Client: The target is a DUF3850 domain-containing protein from Bacillota.
Target sequence: MISVKGDDFKMAEHTRHKLKIKEDFANAIITGDKNFEIRKNDRGFQRGDLIEFVVVDDKGVAHHHEIDEYIYKINYVMNGYGLKNGYVVFGIEDVFK
The binder is a nanobody, numbered sequentially along its chain.
Starting nanobody sequence: QVQLQESGGGLVQPGGSLRLSCAASGRTDNARFVSWFRQAPGKEREFVATANWKTGRAFYADSVQGRFTVSRDNAKNTVYLQMNSLKPEDTAVYYCAIDVGVRYDGAYDYWGQGTQVTVSS

Predicted starting complex, target first:
């Protein structure tokens, strides 16, 4: 089925990002030990944007993970403070809680 | 691939209720999220609600929170949008969309063709 053009279906509020993540980090997010990400800001991460994670192995191959059931919202974004130029830290919270 | 078919739209008075259906056929075993969007004439398409396909947990746009509810019938592969306390500003074409994990650019993989909801005296 040809979808209607992808650009025409953007969410009115904020961008939804699908990000690759290693299993150990995904496990930590699920347990609540980790509620942030450090990323190259190549996508313009903003407060209010939505995040979905795809767990990948060392070869970049996607695997099923409990985190597939979750969507997160960026609630805080910062740079500086010793971060490499072009990188941000952003906080996340579960949108379903 | 998945096909989506919306139904249940119509004309309703302010304060009324409607239940929209989104029937999915095809390969839904990898479905992750199903969402409702709407588009009023002359406006950009806007998000209404998302539900986790497997668990049924949902989150909503602020403008519909408390009035709209998403539910799913596992036996029929159908997702519903119960719309209560309808207002004229809810007038729009409503679309469902499903994420089955094919795209990695934030877009939904499949979309229905839409169903018209008109809230008017």
């Amino acid at each position: 089925m040809i979808s209607v053009k992808g650009d025409d279906f953007k969410m009115a509020e904020h961008t939804r990002h699908k990000l690759k993540i290693k299993e150990d980090f995904a496990n930590a997010i699920i347990t609540g030990d980790k509620n942030f990400e450090i990323r190259k800001n190549d996508r313009g991460f903003q407060r209010g944007d939505l995040i979905e994670f795809v767990v990948v192995d060392d070869k970049g191959v996607a695997h099923h993970h409990e985190i597939d059931e979750y969507i997160y919202k960026i609630n805080y974004v910062m740079n500086g403070y010793g971060l490499k130029n072009g990188y941000v830290v952003f906080g996340i919270e579960d949108v379903f809680k | 691939q998945v096909q989506l078919q919306e139904s249940g739209g119509g004309l309703v008075q302010p304060g009324g209720s409607l239940r929209l259906s989104c029937a999915a056929s095809g390969r839904t075993d990898n479905a992750r999220f199903v969402s409702w969007f709407r588009q009023a004439p002359g406006k950009e398409r806007e998000f209404v609600a998302t539900a986790n396909w497997k668990t049924g947990r949902a989150f909503y746009a602020d403008s519909v929170q408390g009035r709209f509810t998403v539910s799913r019938d596992n036996a029929k592969n159908t997702v519903y949008l119960q719309m209560n306390s309808l207002k004229p500003e809810d007038t729009a074409v409503y679309y469902c969309a499903i994420d089955v994990g094919v795209r990695y650019d934030g877009a939904y993989d499949y979309w229905g063709q839409g169903t018209q909801v008109t809230v008017s005296s």
Nothing here has been measured in a binding experiment; the structures and the outcomes alike are computed. The first step is Tyr108Gln, in CDR3. The starting design has no reliable modelled pose, so what Tyr108 touches is unknown. Is the predicted binding lower or higher after this substitution?

Consultant: Neither; it is predicted to be essentially the same. Gln108 makes no lasting contact with the target, which may be why the swap matters so little. The working design stays as it was.

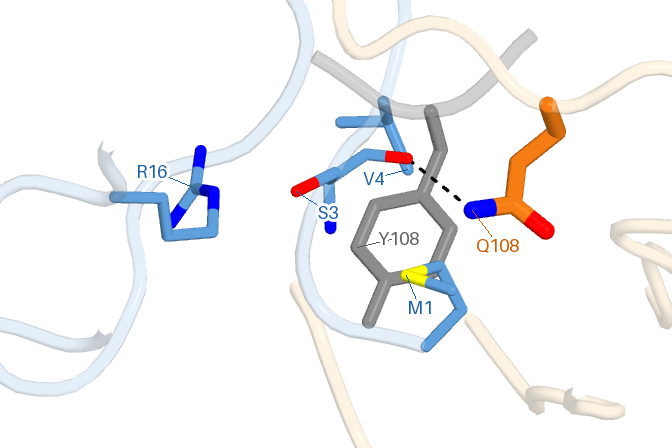
Close-up of Tyr108Gln, with the old side chain gray, the new one orange and target residues Met1, Ser3, Val4 and Arg16 blue. These views use one predicted model apiece and draw its polar contacts as dashes; only those that persist from model to model count as bonds in the text.

Client: Next is Arg57Ser, in CDR2, again with no dependable picture of the old contacts. Is the variant predicted to be a stronger or weaker binder than the working design?

Consultant: Neither, about on par with it. Ser57 rests against the target's Phe96, but a side chain this small probably adds little. The substitution is not kept.

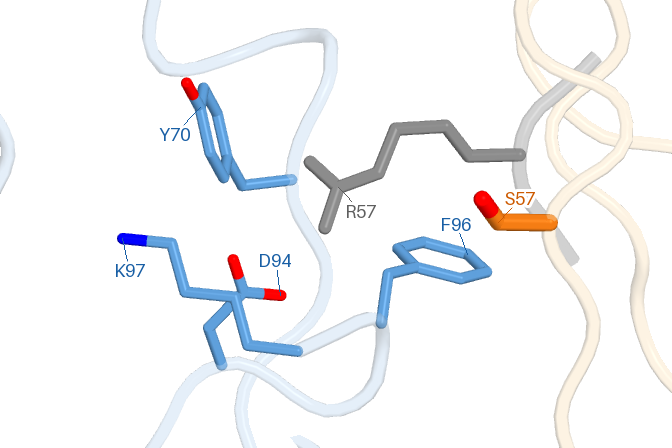
Close-up of Arg57Ser, with target residues Tyr70, Asp94, Phe96 and Lys97.

Client: Asp99Glu, in CDR3, keeps the negative charge and lengthens the side chain. The old contacts are still unknown. Is it predicted to let the binder engage the target more strongly?

Consultant: Yes, more strongly, and it becomes the working design. Glu99 forms a salt bridge with the target's Arg16, though it also sits near the like-charged Glu52. The extra length may help it reach the arginine.

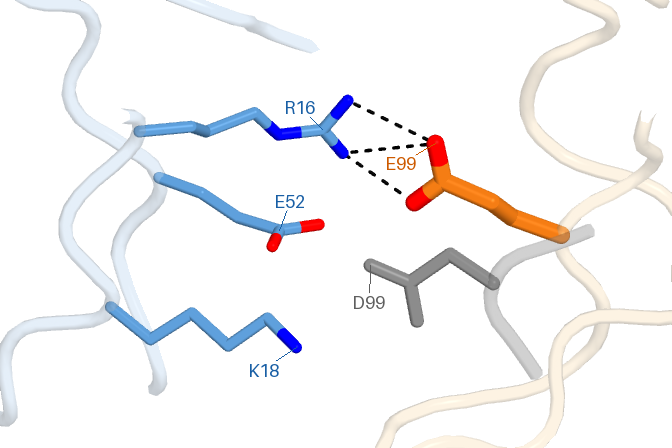
Close-up of Asp99Glu, with target residues Arg16, Lys18 and Glu52.

Client: Now Phe59Leu, in CDR2. Phe59 packs against the target's Leu50, Ile71, Val95 and Phe96. Is the predicted binding lower or higher?

Consultant: Much lower, and the model no longer settles on a reliable pose. Leucine is greasy too, but smaller and without an aromatic ring, so it probably fills this hydrophobic patch less well. Phe59 stays.

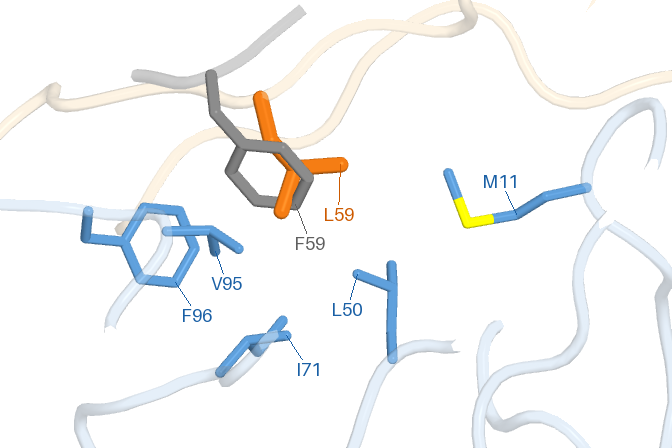
Close-up of Phe59Leu, with target residues Met11, Leu50, Ile71, Val95 and Phe96.

Client: The next step is Lys54Leu/Phe59Leu/Arg103Tyr/Tyr104Arg. In CDR2, Lys54 packs on the target's Glu69 and forms a salt bridge with it, while Phe59 covers the hydrophobic patch. In CDR3, Arg103 lies along Lys18 despite the like charge, and Tyr104 packs on Val54 and Ala62. Is this variant predicted to be stronger or weaker than the working design?

Consultant: Far weaker, again without a trustworthy pose, so it is dropped. Phe59Leu alone is already predicted to cost this much, which could account for the result. The other three substitutions can't be judged from it.

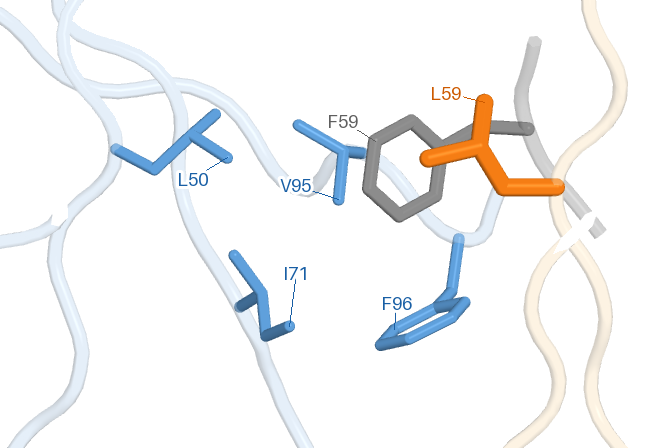
Close-up of Phe59Leu within the four-substitution variant, with target residues Leu50, Ile71, Val95 and Phe96.

Client: Then Glu99Asp/Arg103Lys/Tyr108Lys, all in CDR3. Glu99 pairs with the target's Arg16 near Glu52, Arg103 lies along Lys18, and Tyr108 only grazes Lys5. Do the predictions have this variant engaging the target more strongly?

Consultant: No, less strongly, so the working design is unchanged. Asp99 keeps the Arg16 salt bridge and the nearby Glu52, while Lys103 and Lys108 hold no stable contact. The pose shifts, and the binder's Tyr104 and Trp111 lose their packing on the target's Val54 and Gly6. That lost packing may matter, but no single substitution can be blamed.

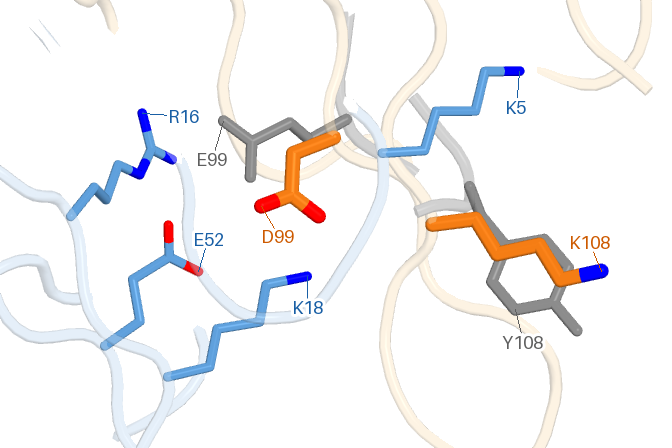
Close-up of Glu99Asp and Tyr108Lys, with target residues Lys5, Arg16, Lys18 and Glu52.

Client: Arg32His/Ala107Pro/Tyr110Leu comes next. Arg32, in CDR1, forms a salt bridge with the target's Glu52, and its side chain hydrogen-bonds to the backbone of Asp68. In CDR3, Ala107 has no stable contact and Tyr110 lightly touches Val4 and Gly6. Is predicted binding lower or higher?

Consultant: Lower, and the substitutions are dropped. His32 only brushes Asp68, Pro107 only brushes Lys18, and Leu110 has no firm contact. The pose moves, costing binder Asn52 its packing on Phe96 and Trp111 its packing on Gly6. Losing the arginine's charge pairing with Glu52 is a likely contributor.

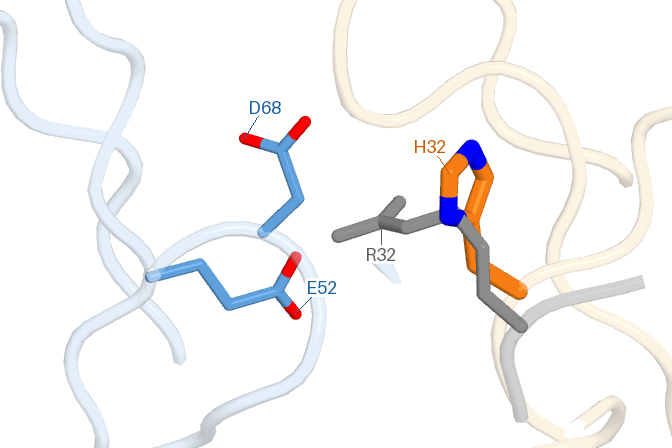
Close-up of Arg32His, with target residues Glu52 and Asp68.

Client: Now Phe33Val/Asn52Lys/Lys54His/Tyr104Leu. Phe33, in CDR1, packs on the target's Glu69, Tyr70, Ile71 and Phe96. Asn52 packs on Phe96, and its side chain bonds to Glu69's backbone. Lys54 pairs with Glu69, and Tyr104 packs on Val54 and Ala62. Is the variant predicted to be stronger or weaker?

Consultant: Weaker, so it is not carried forward. Lys52 gains a salt bridge with Glu52 and packs on Glu69 and Ile71, and Leu104 packs on Lys20 and Val54. But Val33 and His54 make only slight contacts, and binder Arg32 trades its Glu52 salt bridge for one with Asp68. Valine is probably too small to replace Phe33's broad packing.

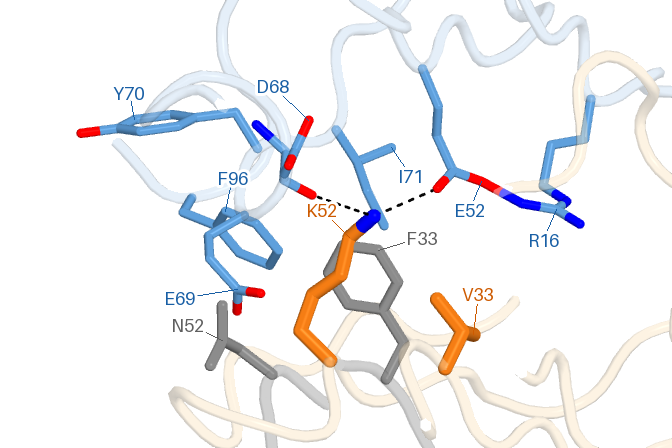
Close-up of Asn52Lys and Phe33Val, with target residues Arg16, Glu52, Asp68, Glu69, Tyr70, Ile71 and Phe96.

Client: Next, Phe33Leu/Asn52Ile/Arg57Tyr/Ala58Thr. Phe33 and Asn52 have the contacts just described. Arg57 packs on the target's Phe96, and its side chain bonds to that residue's backbone; Ala58 merely grazes Phe96. Is this variant predicted to engage the target more strongly?

Consultant: No, far less strongly, and no reliable pose remains to show new contacts. One plausible factor is isoleucine's side chain, which cannot hydrogen-bond as Asn52's does. The four effects can't be separated, and the working design stands.

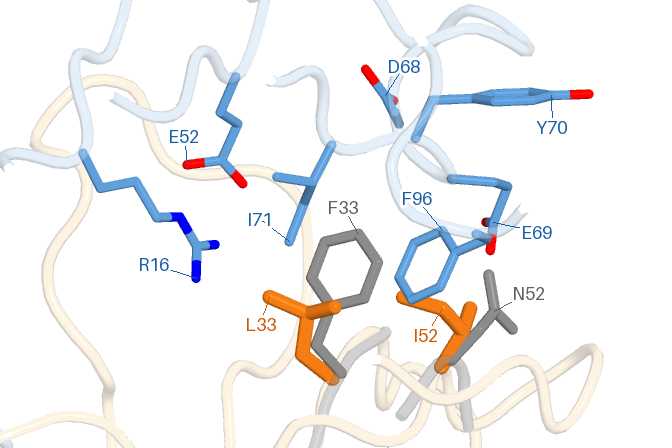
Close-up of Phe33Leu and Asn52Ile laid onto the earlier design's pose, with target residues Arg16, Glu52, Asp68, Glu69, Tyr70, Ile71 and Phe96.

Client: Arg32Ser/Phe33Tyr/Phe59Arg/Ala107Val follows. Arg32 pairs with the target's Glu52, Phe33 and Phe59 pack on its hydrophobic residues, and Ala107 touches nothing firmly. Is predicted binding lower or higher?

Consultant: Much lower, with the pose lost, so nothing is kept. Phe59Arg would place a charge against a greasy patch, a likely penalty, though the other substitutions may contribute.

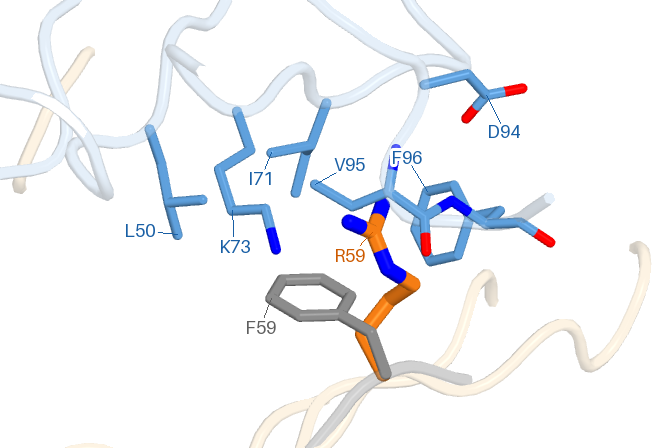
Close-up of Phe59Arg laid onto the earlier design's pose, with target residues Leu50, Ile71, Lys73, Asp94, Val95 and Phe96.

Client: Then Ala58Leu/Arg103Asp/Ala107Asp. Ala58 grazes the target's Phe96, Arg103 packs on Lys18 despite the like charge, and Ala107 has no firm contact. Is the variant predicted to be stronger or weaker?

Consultant: Weaker, and it is set aside. Leu58 only grazes Val95 and Phe96, Asp103 touches nothing firmly, and Asp107 lightly meets Lys5, Asp7 and Lys18. As the pose shifts, binder Arg32 packs on Asp68 and Thr50 on Phe96. These contacts don't clearly explain the drop.

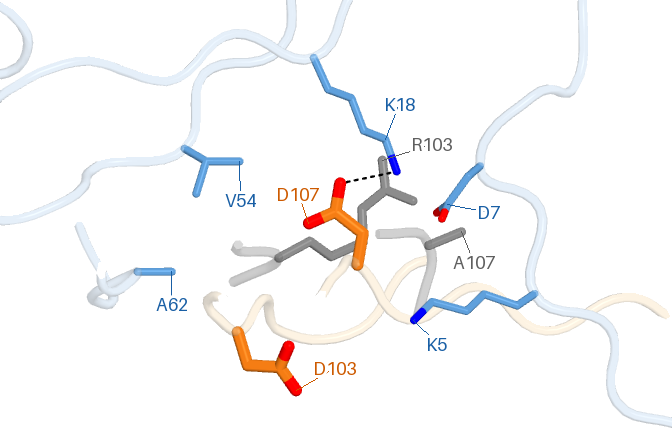
Close-up of Ala107Asp and Arg103Asp, with the old binder laid onto the new pose and target residues Lys5, Asp7, Lys18, Val54 and Ala62.

Client: Phe33Ile/Tyr104Gly/Tyr110Leu is next. Phe33 packs on the target's Glu69, Tyr70, Ile71 and Phe96, Tyr104 on Val54 and Ala62, and Tyr110 lightly touches Val4 and Gly6. Is it predicted to engage the target more strongly?

Consultant: No, far less strongly, and the model gives no dependable pose. Removing three aromatic side chains probably strips away much of the packing, but their shares are unknown. The working design keeps all three.

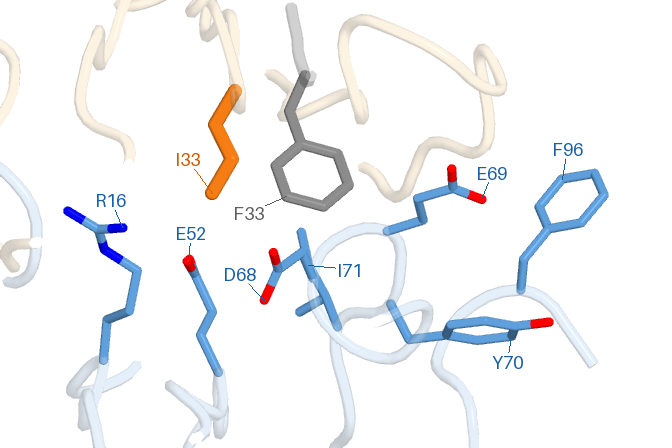
Close-up of Phe33Ile, with target residues Arg16, Glu52, Asp68, Glu69, Tyr70, Ile71 and Phe96.

Client: Now Gly101Leu/Val102Ser/Arg103Lys/Gly106Tyr, all in CDR3. Gly101 and Gly106 have no firm contact, Val102 packs on the target's Asp68, and Arg103 lies along Lys18. Is predicted binding lower or higher?

Consultant: Higher, and all four substitutions join the working design. Leu101 packs on Asp68, Ser102's backbone bonds to His64, Lys103 grazes His64, and Tyr106 packs on Lys18 and Val54. In the shifted pose, binder Thr50 gains packing on Phe96 while Tyr104 loses Val54. Tyr106 may help by adding an aromatic surface where glycine had no side chain, but the four are not separated.

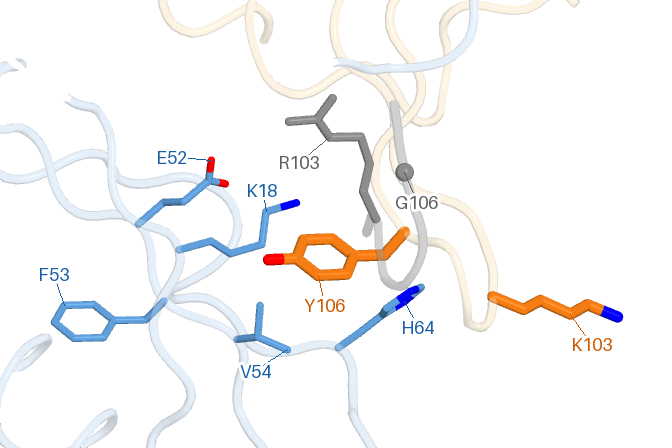
Close-up of Arg103Lys and Gly106Tyr, with the old binder laid onto the new pose and target residues Lys18, Glu52, Phe53, Val54 and His64.

Client: Asn52Ser/Ala58Thr/Tyr108Lys follows. Asn52 packs on the target's Phe96 and bonds through its side chain to Glu69's backbone. Ala58 grazes Val95 and Phe96, and Tyr108 grazes Lys5. Is the variant predicted to be stronger or weaker?

Consultant: Far stronger, and it becomes the working design. Ser52 packs on Glu69, Thr58 grazes Phe96 and Lys97, and Lys108 has no firm contact, so the new side chains alone don't explain the gain. The pose shifts: binder Asn30 now packs on and hydrogen-bonds to His64, while Arg32 bonds to Phe53's backbone and moves away from like-charged Arg16. Thr50's packing on Phe96 and Lys54's salt bridge are lost. Relief of the arginine repulsion may contribute.

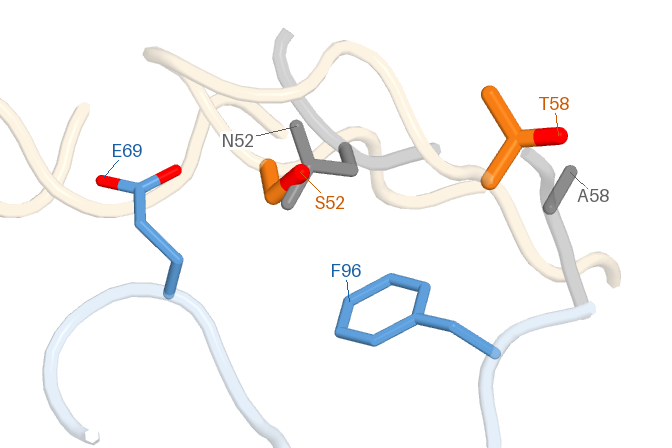
Close-up of Asn52Ser and Ala58Thr, with target residues Glu69 and Phe96.

Client: Next is Ser35Tyr/Leu101Ile/Lys103Gln. Ser35, in CDR1, grazes the target's Arg16. In CDR3, Leu101 packs on His64, and Lys103 packs on Val61 and shares a backbone-to-backbone hydrogen bond with Ala62. Is it predicted to engage the target more strongly?

Consultant: No, less strongly, so the working design holds. Tyr35 packs on Arg16 and bonds to Glu52, and binder Asp109 gains a salt bridge with Arg16. But Ile101 moves to Asp68, Gln103 only grazes Val61 and Ala62, and Asn30 loses His64. Weaker contact with the target's 61–64 loop may outweigh the gains.

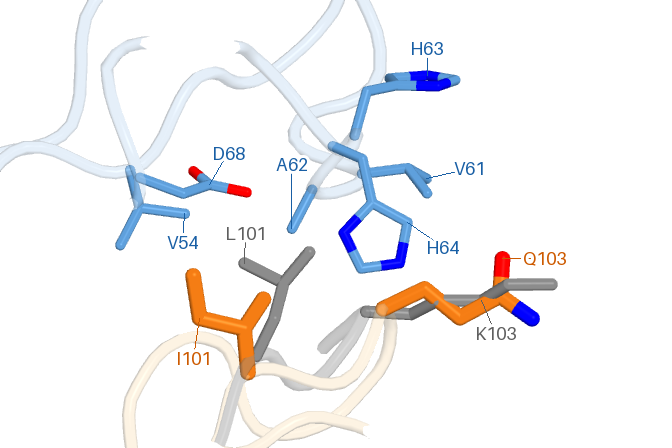
Close-up of Leu101Ile and Lys103Gln, with target residues Val54, Val61, Ala62, His63, His64 and Asp68.

Client: Then Phe33Tyr/Ser35Asn/Lys54Phe/Phe59Met. Phe33 packs on the target's Glu52, Glu69, Tyr70, Ile71 and Phe96, and Ser35 grazes Arg16. Lys54 packs on Glu69 and bonds to it through its backbone, while Phe59 covers Leu50, Ile71, Val95 and Phe96. Is predicted binding lower or higher?

Consultant: Much lower, and the substitutions are rejected. Tyr33 gains side-chain bonds to the backbones of Asp68 and Tyr70, and Asn35 bonds to Arg16. However, Phe54 only grazes Glu69, Met59 loses Val95, and Asn30 loses His64. Swapping lysine for an uncharged ring beside acidic Glu69 is one plausible cost among several.

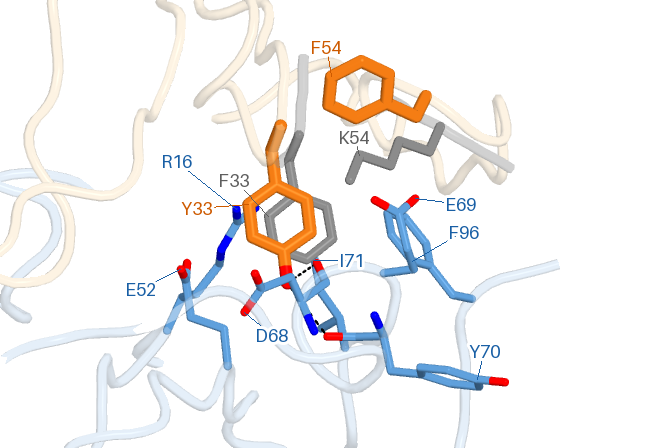
Close-up of Phe33Tyr and Lys54Phe, with target residues Arg16, Glu52, Asp68, Glu69, Tyr70, Ile71 and Phe96.

Client: Which design is best overall, and what does this target want from a binder?

Consultant: The best-ranked design is the one from the Asn52Ser/Ala58Thr/Tyr108Lys step, predicted to be far stronger than the start.
Final nanobody sequence: QVQLQESGGGLVQPGGSLRLSCAASGRTDNARFVSWFRQAPGKEREFVATASWKTGRTFYADSVQGRFTVSRDNAKNTVYLQMNSLKPEDTAVYYCAIEVLSKYDYAKDYWGQGTQVTVSS

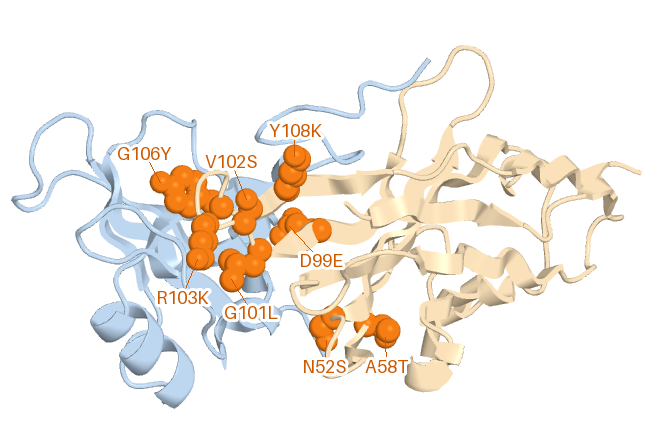
The whole final complex, with the target pale blue, the binder pale orange and the side chains that differ from the start shown as orange spheres.

The predictions favor aromatic packing on the target's hydrophobic patch of Leu50, Ile71, Val95 and Phe96. Phenylalanine at binder position 59 has the clearest support: leucine alone is predicted to be very costly, and arginine and methionine appear only in much weaker groups. Phe33 also looks worth keeping, since valine, leucine, isoleucine and tyrosine all sit in weaker groups, though never alone.

Around the patch, charge matters. Arg32 pairs with the target's Glu52, and Lys54 suits Glu69; replacements at both occur only in weaker combinations. At position 99, glutamate is favored over aspartate by a single-substitution step, and in the final model it pairs with Lys18.

In CDR3, Tyr106 packs on Lys20, Val54, Val56 and Ala62, while Leu101, Lys103 and CDR1's Asn30 engage the loop from Val61 to His64. Their support comes from grouped substitutions, and Lys103 also appears in a weaker group. Small, polar Ser52 and Thr58 belong to the best design, but Thr58 also occurs in a much weaker one, so context counts. Position 108 seems tolerant.

What the predictions advise against is shrinking or charging position 59, trimming Phe33, and removing the positive charges at 32 and 54. More tentatively, they disfavor acidic residues at 103 and 107, which were tried only together.